# Mutations in a minibinder against a Dorea DUF3846 protein

The target was a DUF3846 domain-containing protein from Dorea.

Target sequence: MKTLKITTNNEILIVDVDLNDYKSIKKELGGYAESVLTGVMHEYFKTSVLMLVDEEGLIKNLPINVVASHFYGYQIHGQVIAGDVIFAISLGENMTGFGERDSEQWMDKMLRDFPVLRRSRSNDSK

Starting binder sequence: SPDINFAPEYQRIIEILIRLGFSEKKRIIFLVIGVAHISFGEGKNPADLSDEELERFAKEVIASE

A model of the two together, with the target as the first chain:
């Protein structure tokens, strides 16, 4: 399923991830995923959007993901996000991606709202 | 909290903030708020600002905390 990823290098791209397969998510993030839902995210997306993060990103000393840390609400929680992140929609017990069209729309909006972001080439190897 | 690993593109900005006497927490706040463009500031990538513009923006962001 197509969805959005933001890297620690401030690249935004559309990726294909099976969001109901923990091995697919782990391969995309490089580690075990933790799901995050915050008030900042709810206000921005207006829907049940989760951010999937490497649960050990800080322990691994991965670079800080500054946009993801904004969505996490650093100003409120005092915690940062390290590593790449992917976005998912909560469907109760399951998750899904935005799909290709909605991923493109959210990517265009995020590029406007977060000037540090840049498009990545969608054909990058994993 | 421990030292935070920032991507290389932020290193110039981090050095400026250190020279301004910003604590690690204030540097993180600046980057996290600055990337979001929450206040409708310059609408620019912080990496593209001049040193003077960065110093002015950094003082304004922290003062609003």
């Amino acid at each position: 399923m197509k969805t959005l990823k933001i890297t620690t290098n401030n690249e935004i791209l559309i990726v294909d991830v099976d969001l109901n397969d923990y091995k697919s998510i782990k391969k995309e993030l490089g580690g075990y995923a933790e799901s995050v839902l915050t008030g900042v995210m709810h206000e921005y997306f207006k829907t049940s959007v989760l951010m999937l993060v490497d649960e050990e990103g800080l322990i691994k000393n991965l670079p800080i993901n500054v946009v993801a840390s904004h969505f996490y609400g650093y100003q409120i929680h005092g915690q940062v996000i390290a590593g790449d992140v992917i976005f998912a929609i909560s469907l109760g017990e399951n998750m899904t991606g935005f799909g290709e069209r909605d991923s493109e729309q959210w990517m265009d909006k995020m590029l406007r709202d977060f000037p540090v972001l840049r498009r990545s080439r969608s054909n990058d190897s994993k | 909290s421990p030292d935070i690993n920032f991507a290389p593109e932020y290193q110039r900005i981090i050095e400026i903030l250190i020279r301004l006497g910003f604590s690690e927490k204030k540097r993180i706040i600046f980057l996290v708020i600055g990337v979001a463009h929450i206040s409708f500031g310059e609408g620019k990538n912080p990496a593209d600002l001049s040193d003077e513009e960065l110093e002015r923006f950094a003082k304004e962001v922290i003062a609003s905390e």

All structures and effects here were computed rather than measured, with each outcome reflecting how a predicted complex scored at its interface.

1. The first variant combined Glu9Asp, Val32Ala and Asn45Asp, and it scored below the starting design. Glu9, in the binder's first helix, had hydrogen-bonded to target Asn10 and formed a salt bridge with target Arg118. Val32, in the second helix, had rested against the target's Ser69, His70 and Tyr74, and loop residue Asn45 against its Val116. The variant could not be placed reliably on the target. Aspartate's shorter reach and alanine's smaller surface were both possible causes.

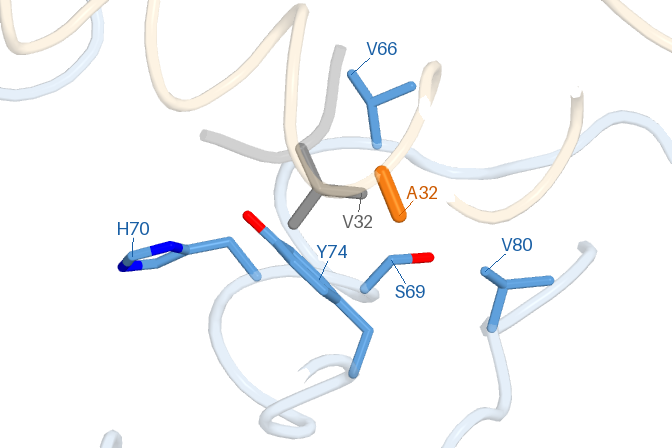
Val32Ala near target Ser69, His70 and Tyr74, with the old side chain gray, the new one orange and target residues blue. Here and below, any dashes link polar atoms that lie close in one sampled model; some don't hold up in repeat predictions, and the text doesn't count them.

2. With Tyr10Arg, Val35Ile and Asn45Asp, predicted affinity was lower than for the starting design. Binder Tyr10, in the first helix, had hydrogen-bonded to target Asn10 and covered target Val66. Val35, in the second helix, had met the target's Val66, Val67 and Val116. No dependable binding arrangement emerged. Two of the mutations put charges beside target valines, which may have been unfavorable, but neither was tested alone.

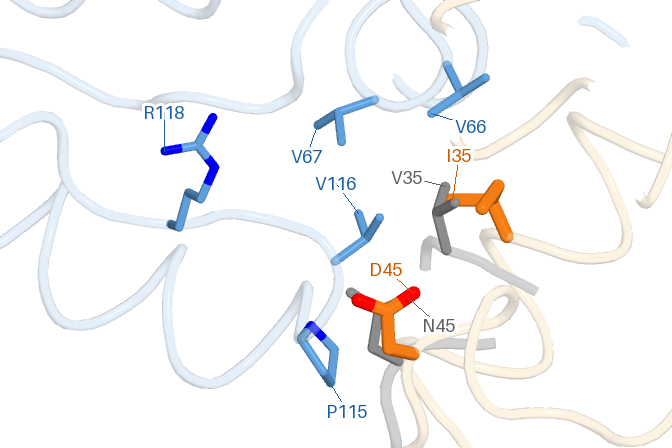
Val35Ile and Asn45Asp near target Val66, Val67 and Val116.

3. Asn5Lys, Phe30Asn and Ser64Lys together scored far above the starting design. In the binder's N-terminal loop, Lys5 kept a backbone hydrogen bond to target Ile64 and contact with Pro63, but lost those with Asn61 and Leu62. In the second helix, Phe30 had made no steady contact, whereas Asn30 lay against target Tyr74 and hydrogen-bonded to it. Binder position 64, in the third helix, stayed off the interface. The binder also shifted, bringing its Ile33 against target Val80. The Tyr74 bonds were a plausible but unisolated source of the gain. All three mutations were carried forward.

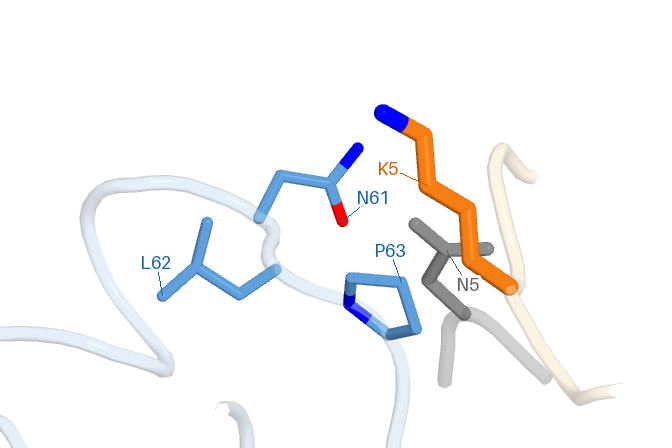
Asn5Lys beside target Asn61, Leu62 and Pro63.

4. Ala7Arg alone scored far below the best design so far. This alanine in the binder's N-terminal loop had only grazed the target's Thr8, Asn9 and Asn10. With arginine, the binder's position became uncertain. A long, charged side chain may not have fitted so near the target.

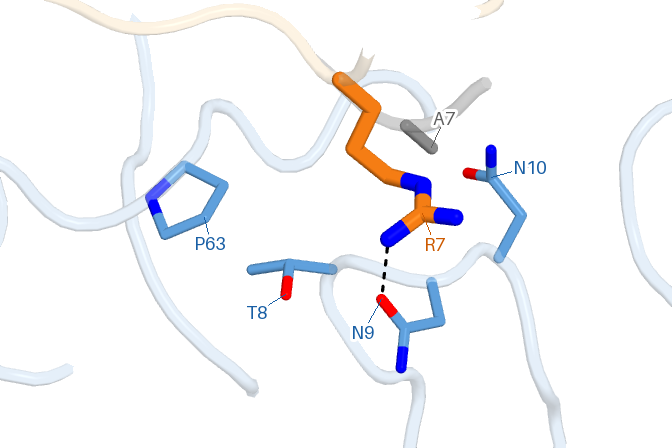
Ala7Arg next to target Thr8, Asn9 and Asn10.

5. Phe40Val gave a lower predicted affinity than the best design so far. From the binder's second helix, Phe40 had spanned a hydrophobic patch formed by target Val66, Val67, Phe114 and Val116. Valine reached only Val66 and Phe114. Despite small gains elsewhere, binder residues 5 and 6 also lost their contacts with target Ile64. The patch appeared to need a larger side chain to cover it.

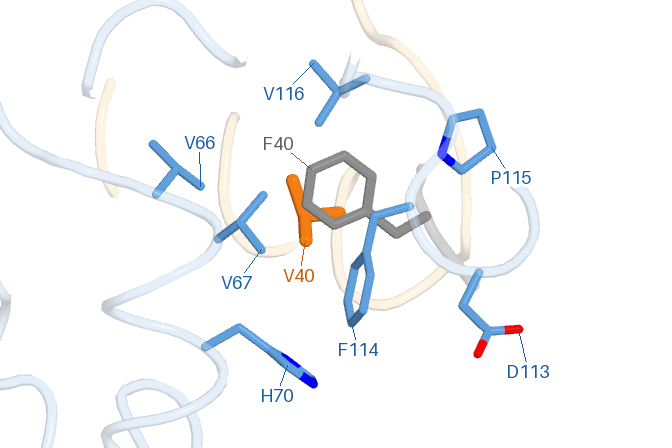
Phe40Val among target Val66, Val67, Phe114 and Val116.

6. The variant with Asp3Glu, Lys5Arg and Asn30Leu scored far below the best design so far. In the binder's N-terminal loop, Glu3 gained a backbone hydrogen bond to target Asn61, and Arg5 kept lysine's contacts. Leucine has no polar side-chain group, and Leu30 lost all of asparagine's interactions with target Tyr74. The binder shifted, and its Phe40 left target Val67. Position 30 was the likeliest cause, though this was an inference.

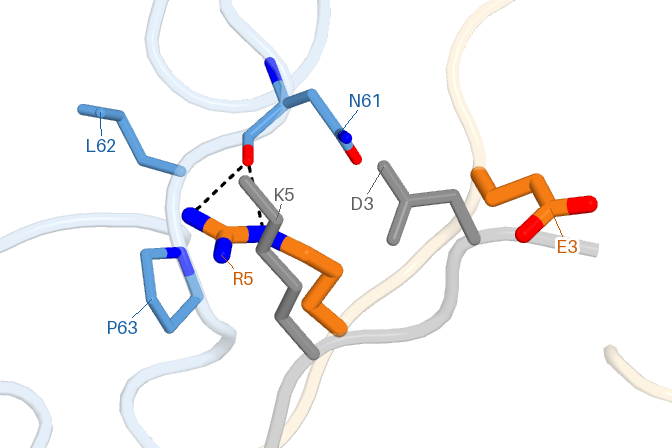
Lys5Arg and Asp3Glu near target Asn61, Leu62 and Pro63.

7. For Lys5Asn, Asn30Leu and Gly43Val, predicted affinity was far lower than for the best design so far. Asn5 regained its hydrogen bond to the backbone of target Asn61, and Val43, in a binder loop, made fuller contact with target Pro115. Leu30 again failed to engage target Tyr74. The binder moved, and its Glu9 and Tyr10 lost target Val116. Two large losses sharing Asn30Leu strengthened the case against that mutation.

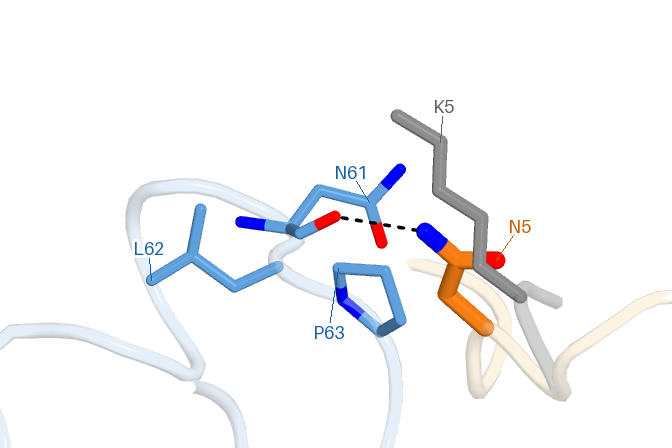
Lys5Asn alongside target Asn61, Leu62 and Pro63.

8. Asp3Ser, Glu9Val and Pro46Lys scored far below the best design so far. Binder Asp3 had been peripheral, but Glu9 had engaged the target's Asn10, Val116 and Arg118, and loop residue Pro46 had leaned on its Val116. The prediction settled on no clear arrangement. Valine could supply neither glutamate's hydrogen bond nor its salt bridge, and lysine replaced a rigid, nonpolar residue with a flexible, charged one. Either could have contributed.

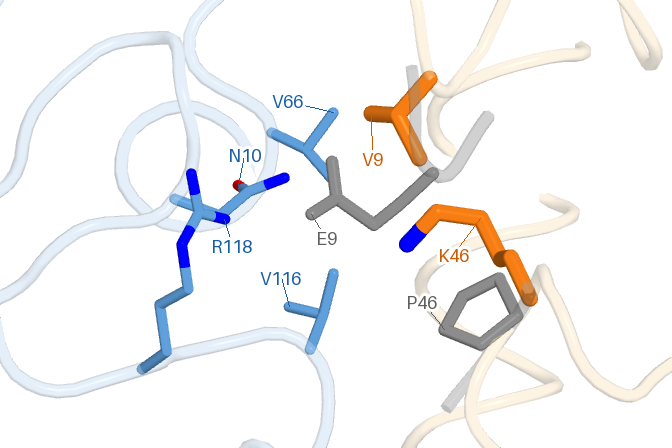
Glu9Val and Pro46Lys near target Asn10, Val116 and Arg118.

9. Tyr10Phe, which removed a single hydroxyl group, scored below the best design so far. The binder's ring still lay against target Asn10, Val66 and Val116, but the hydrogen bond to Asn10 was gone. Binder Phe40 also lost target Val67. The comparison suggested that tyrosine did two jobs, covering the valines with its ring and bonding through its hydroxyl.

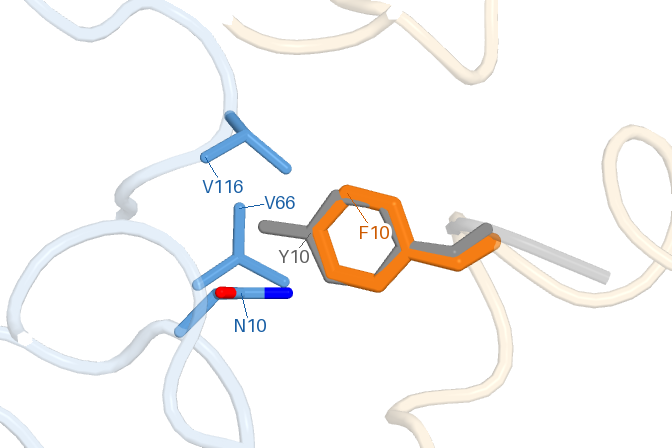
Tyr10Phe against target Asn10, Val66 and Val116.

10. Combining Lys5Tyr, Glu9Asp and Phe40Leu left predicted affinity far lower than for the best design so far. Lys5 had lain along target Pro63, Glu9 had reached target Arg118, and Phe40 had covered the hydrophobic patch. No trustworthy complex was obtained. Aspartate kept the charge and leucine the hydrophobicity, but both were smaller than what they replaced. Lost reach was a possible explanation, as was the new ring at position 5.

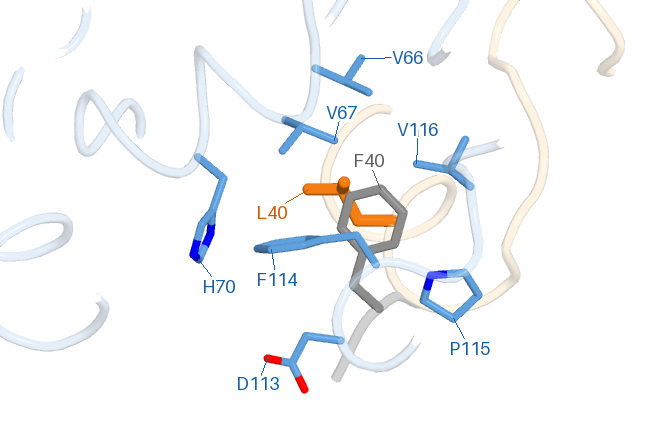
Phe40Leu near target Val66, Val67, Phe114 and Val116.

11. Asp3Val, Tyr10Ala and Lys44Ala together scored far below the best design so far. Binder loop residues Asp3 and Lys44 had merely brushed target Asn61 and Pro115, respectively. The variant's placement was unreliable. Tyr10Ala was the main suspect, since it removed both the hydroxyl examined in variant 9 and the ring that covered target Val66 and Val116.

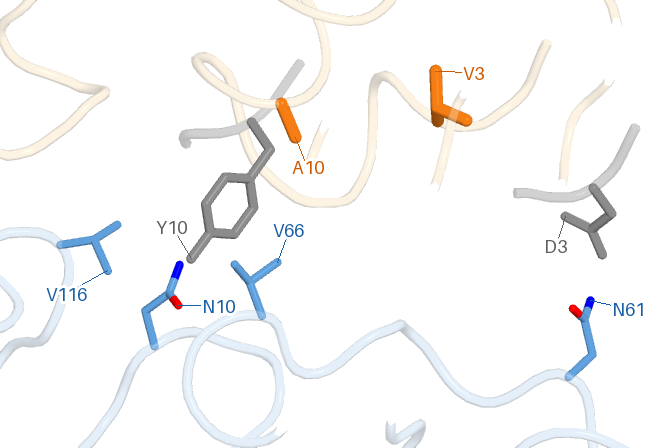
Tyr10Ala and Asp3Val near target Asn10, Asn61, Val66 and Val116, with the variant laid onto the earlier design's pose.

12. Lys5Asn by itself scored about level with the best design so far and was not kept. Both residues touched target Pro63 and made the backbone hydrogen bond to target Ile64. Asparagine added a bond to the backbone of target Asn61, without evident benefit. Position 5 therefore probably explained neither the gain in variant 3 nor the loss in variant 7.

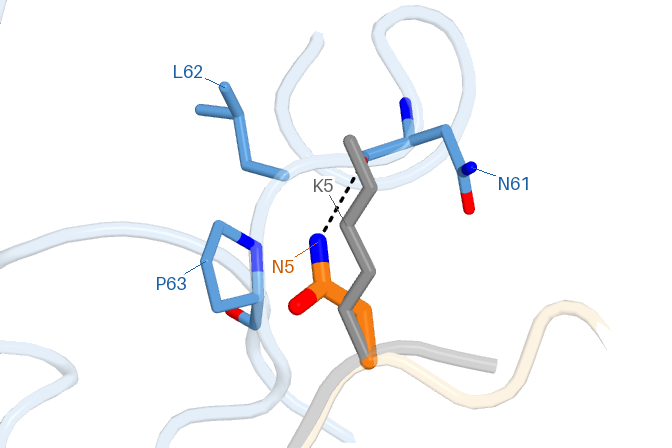
Lys5Asn with target Asn61, Leu62 and Pro63.

13. With Phe6Met, predicted affinity was higher than for the best design so far. Both side chains reached from the binder's N-terminal loop to target Ile64 and Val66. New contacts appeared elsewhere: binder Ala7 met target Asn9, Lys25 hydrogen-bonded to target Asn61, and Ile29 met target Ile64. Flexible methionine may have let the binder settle more closely than the rigid ring had allowed. The mutation was carried forward.

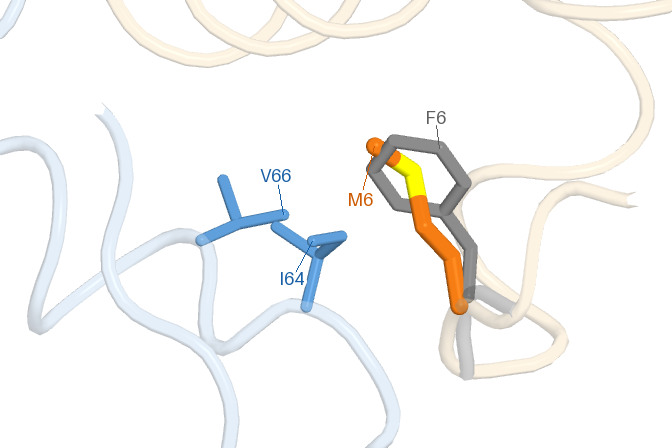
Phe6Met against target Ile64 and Val66.

14. Met6Phe, Ile33Thr and Val61Ala scored far below the best design so far. Ile33, in the binder's second helix, had nestled among target Val66, Ser69, Tyr74 and Val80, while Val61, in the third helix, had been off the interface. The binder shifted, none of the three new residues made steady contact, and its His37 lost a hydrogen bond to target His70. Beyond undoing the previous gain, the variant put a smaller, polar residue in a largely hydrophobic site, which probably added to the loss.

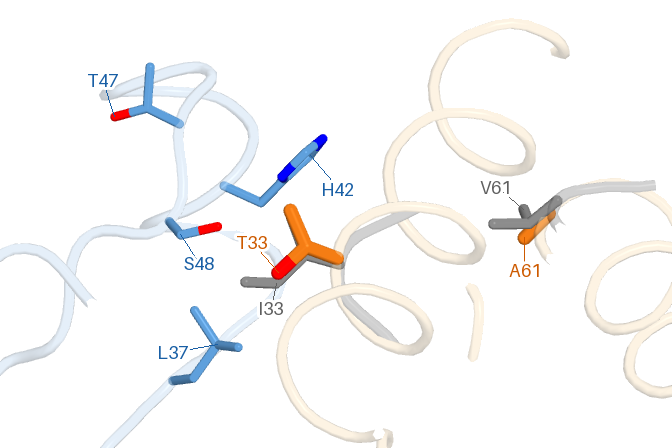
Ile33Thr and Val61Ala with target Leu37, His42, Thr47 and Ser48, the old binder laid onto the new pose.

15. Predicted affinity was far lower with Lys5Val, His37Leu and Phe40Tyr than for the best design so far. Lys5 had by now been contacting target Asn61 as well as Pro63 and Ile64. The prediction gave no convincing complex. Leucine could not replace His37's hydrogen bond from the second helix to target His70, and tyrosine would have brought a hydroxyl toward the target's Val67, Phe114 and Val116. The three effects could not be separated.

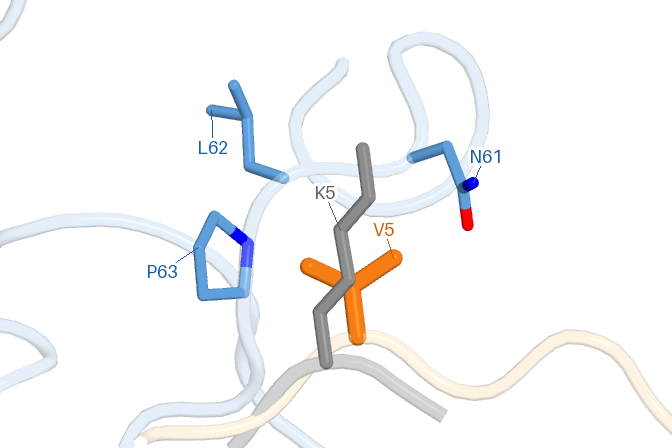
Lys5Val near target Asn61, Leu62 and Pro63.

16. Ala7Ile scored far below the best design so far. Binder Ala7 had sat against target Asn9, and with isoleucine no well-defined placement remained. Since both charged arginine and nonpolar isoleucine had caused large losses here, limited room was a better explanation than charge.

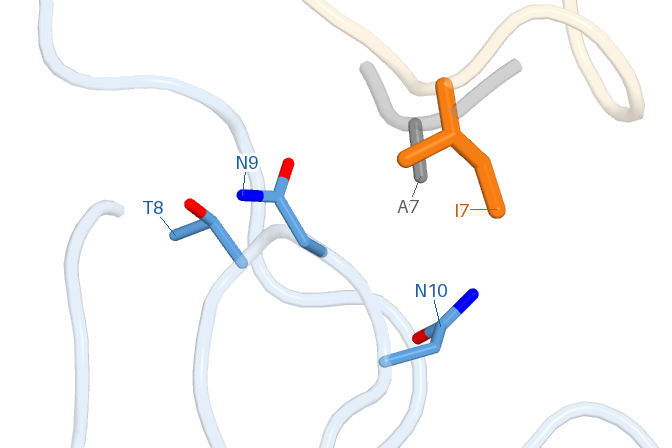
Ala7Ile next to target Thr8, Asn9 and Asn10.

The best design overall was variant 13, which carried Asn5Lys, Phe6Met, Phe30Asn and Ser64Lys. It scored far above the starting design, and its interface was predicted with confidence.

Final binder sequence: SPDIKMAPEYQRIIEILIRLGFSEKKRIINLVIGVAHISFGEGKNPADLSDEELERFAKEVIAKE

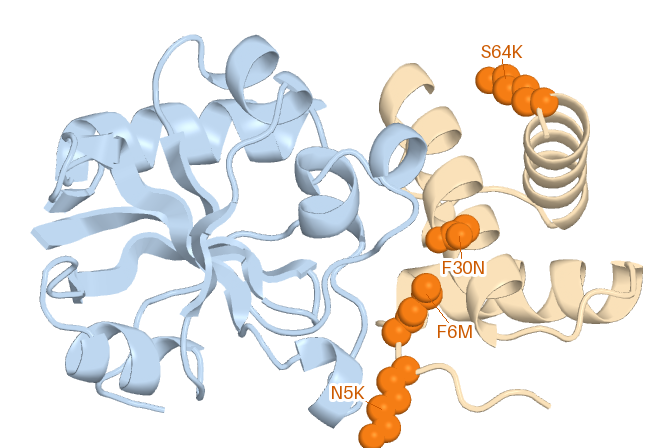
The whole final complex, with the target pale blue, the binder pale orange and side chains that differ from the start as orange spheres.

The predictions favored a binder that covered the target's hydrophobic surface with well-fitted side chains. Single mutations supported flexible methionine at binder position 6, against target Ile64 and Val66, and a large ring at 40, against target Val67, Phe114 and Val116. Binder Ile29 and Ile33 covered target Val80 and nearby residues, while Asn45 and Pro46 lay against target Val116.

Polar contacts bordered this surface. The predictions favored tyrosine at binder position 10, bonded to target Asn10, and a small residue at 7. Combined mutations gave weaker support for Glu9, paired with target Arg118, and His37, bonded to target His70. Position 5 accepted lysine or asparagine, both keeping the backbone bond to target Ile64. Asn30 accompanied the largest gain, although its role remained uncertain: in the final complex it made no steady contact, and target Tyr74 bonded to the backbone of binder Gly34.

The changes most clearly disfavored were bulk at binder position 7, loss of the hydroxyl at 10 and a small side chain at 40. On less direct evidence, the predictions also argued against shortening Glu9, leucine at 30 and threonine at 33.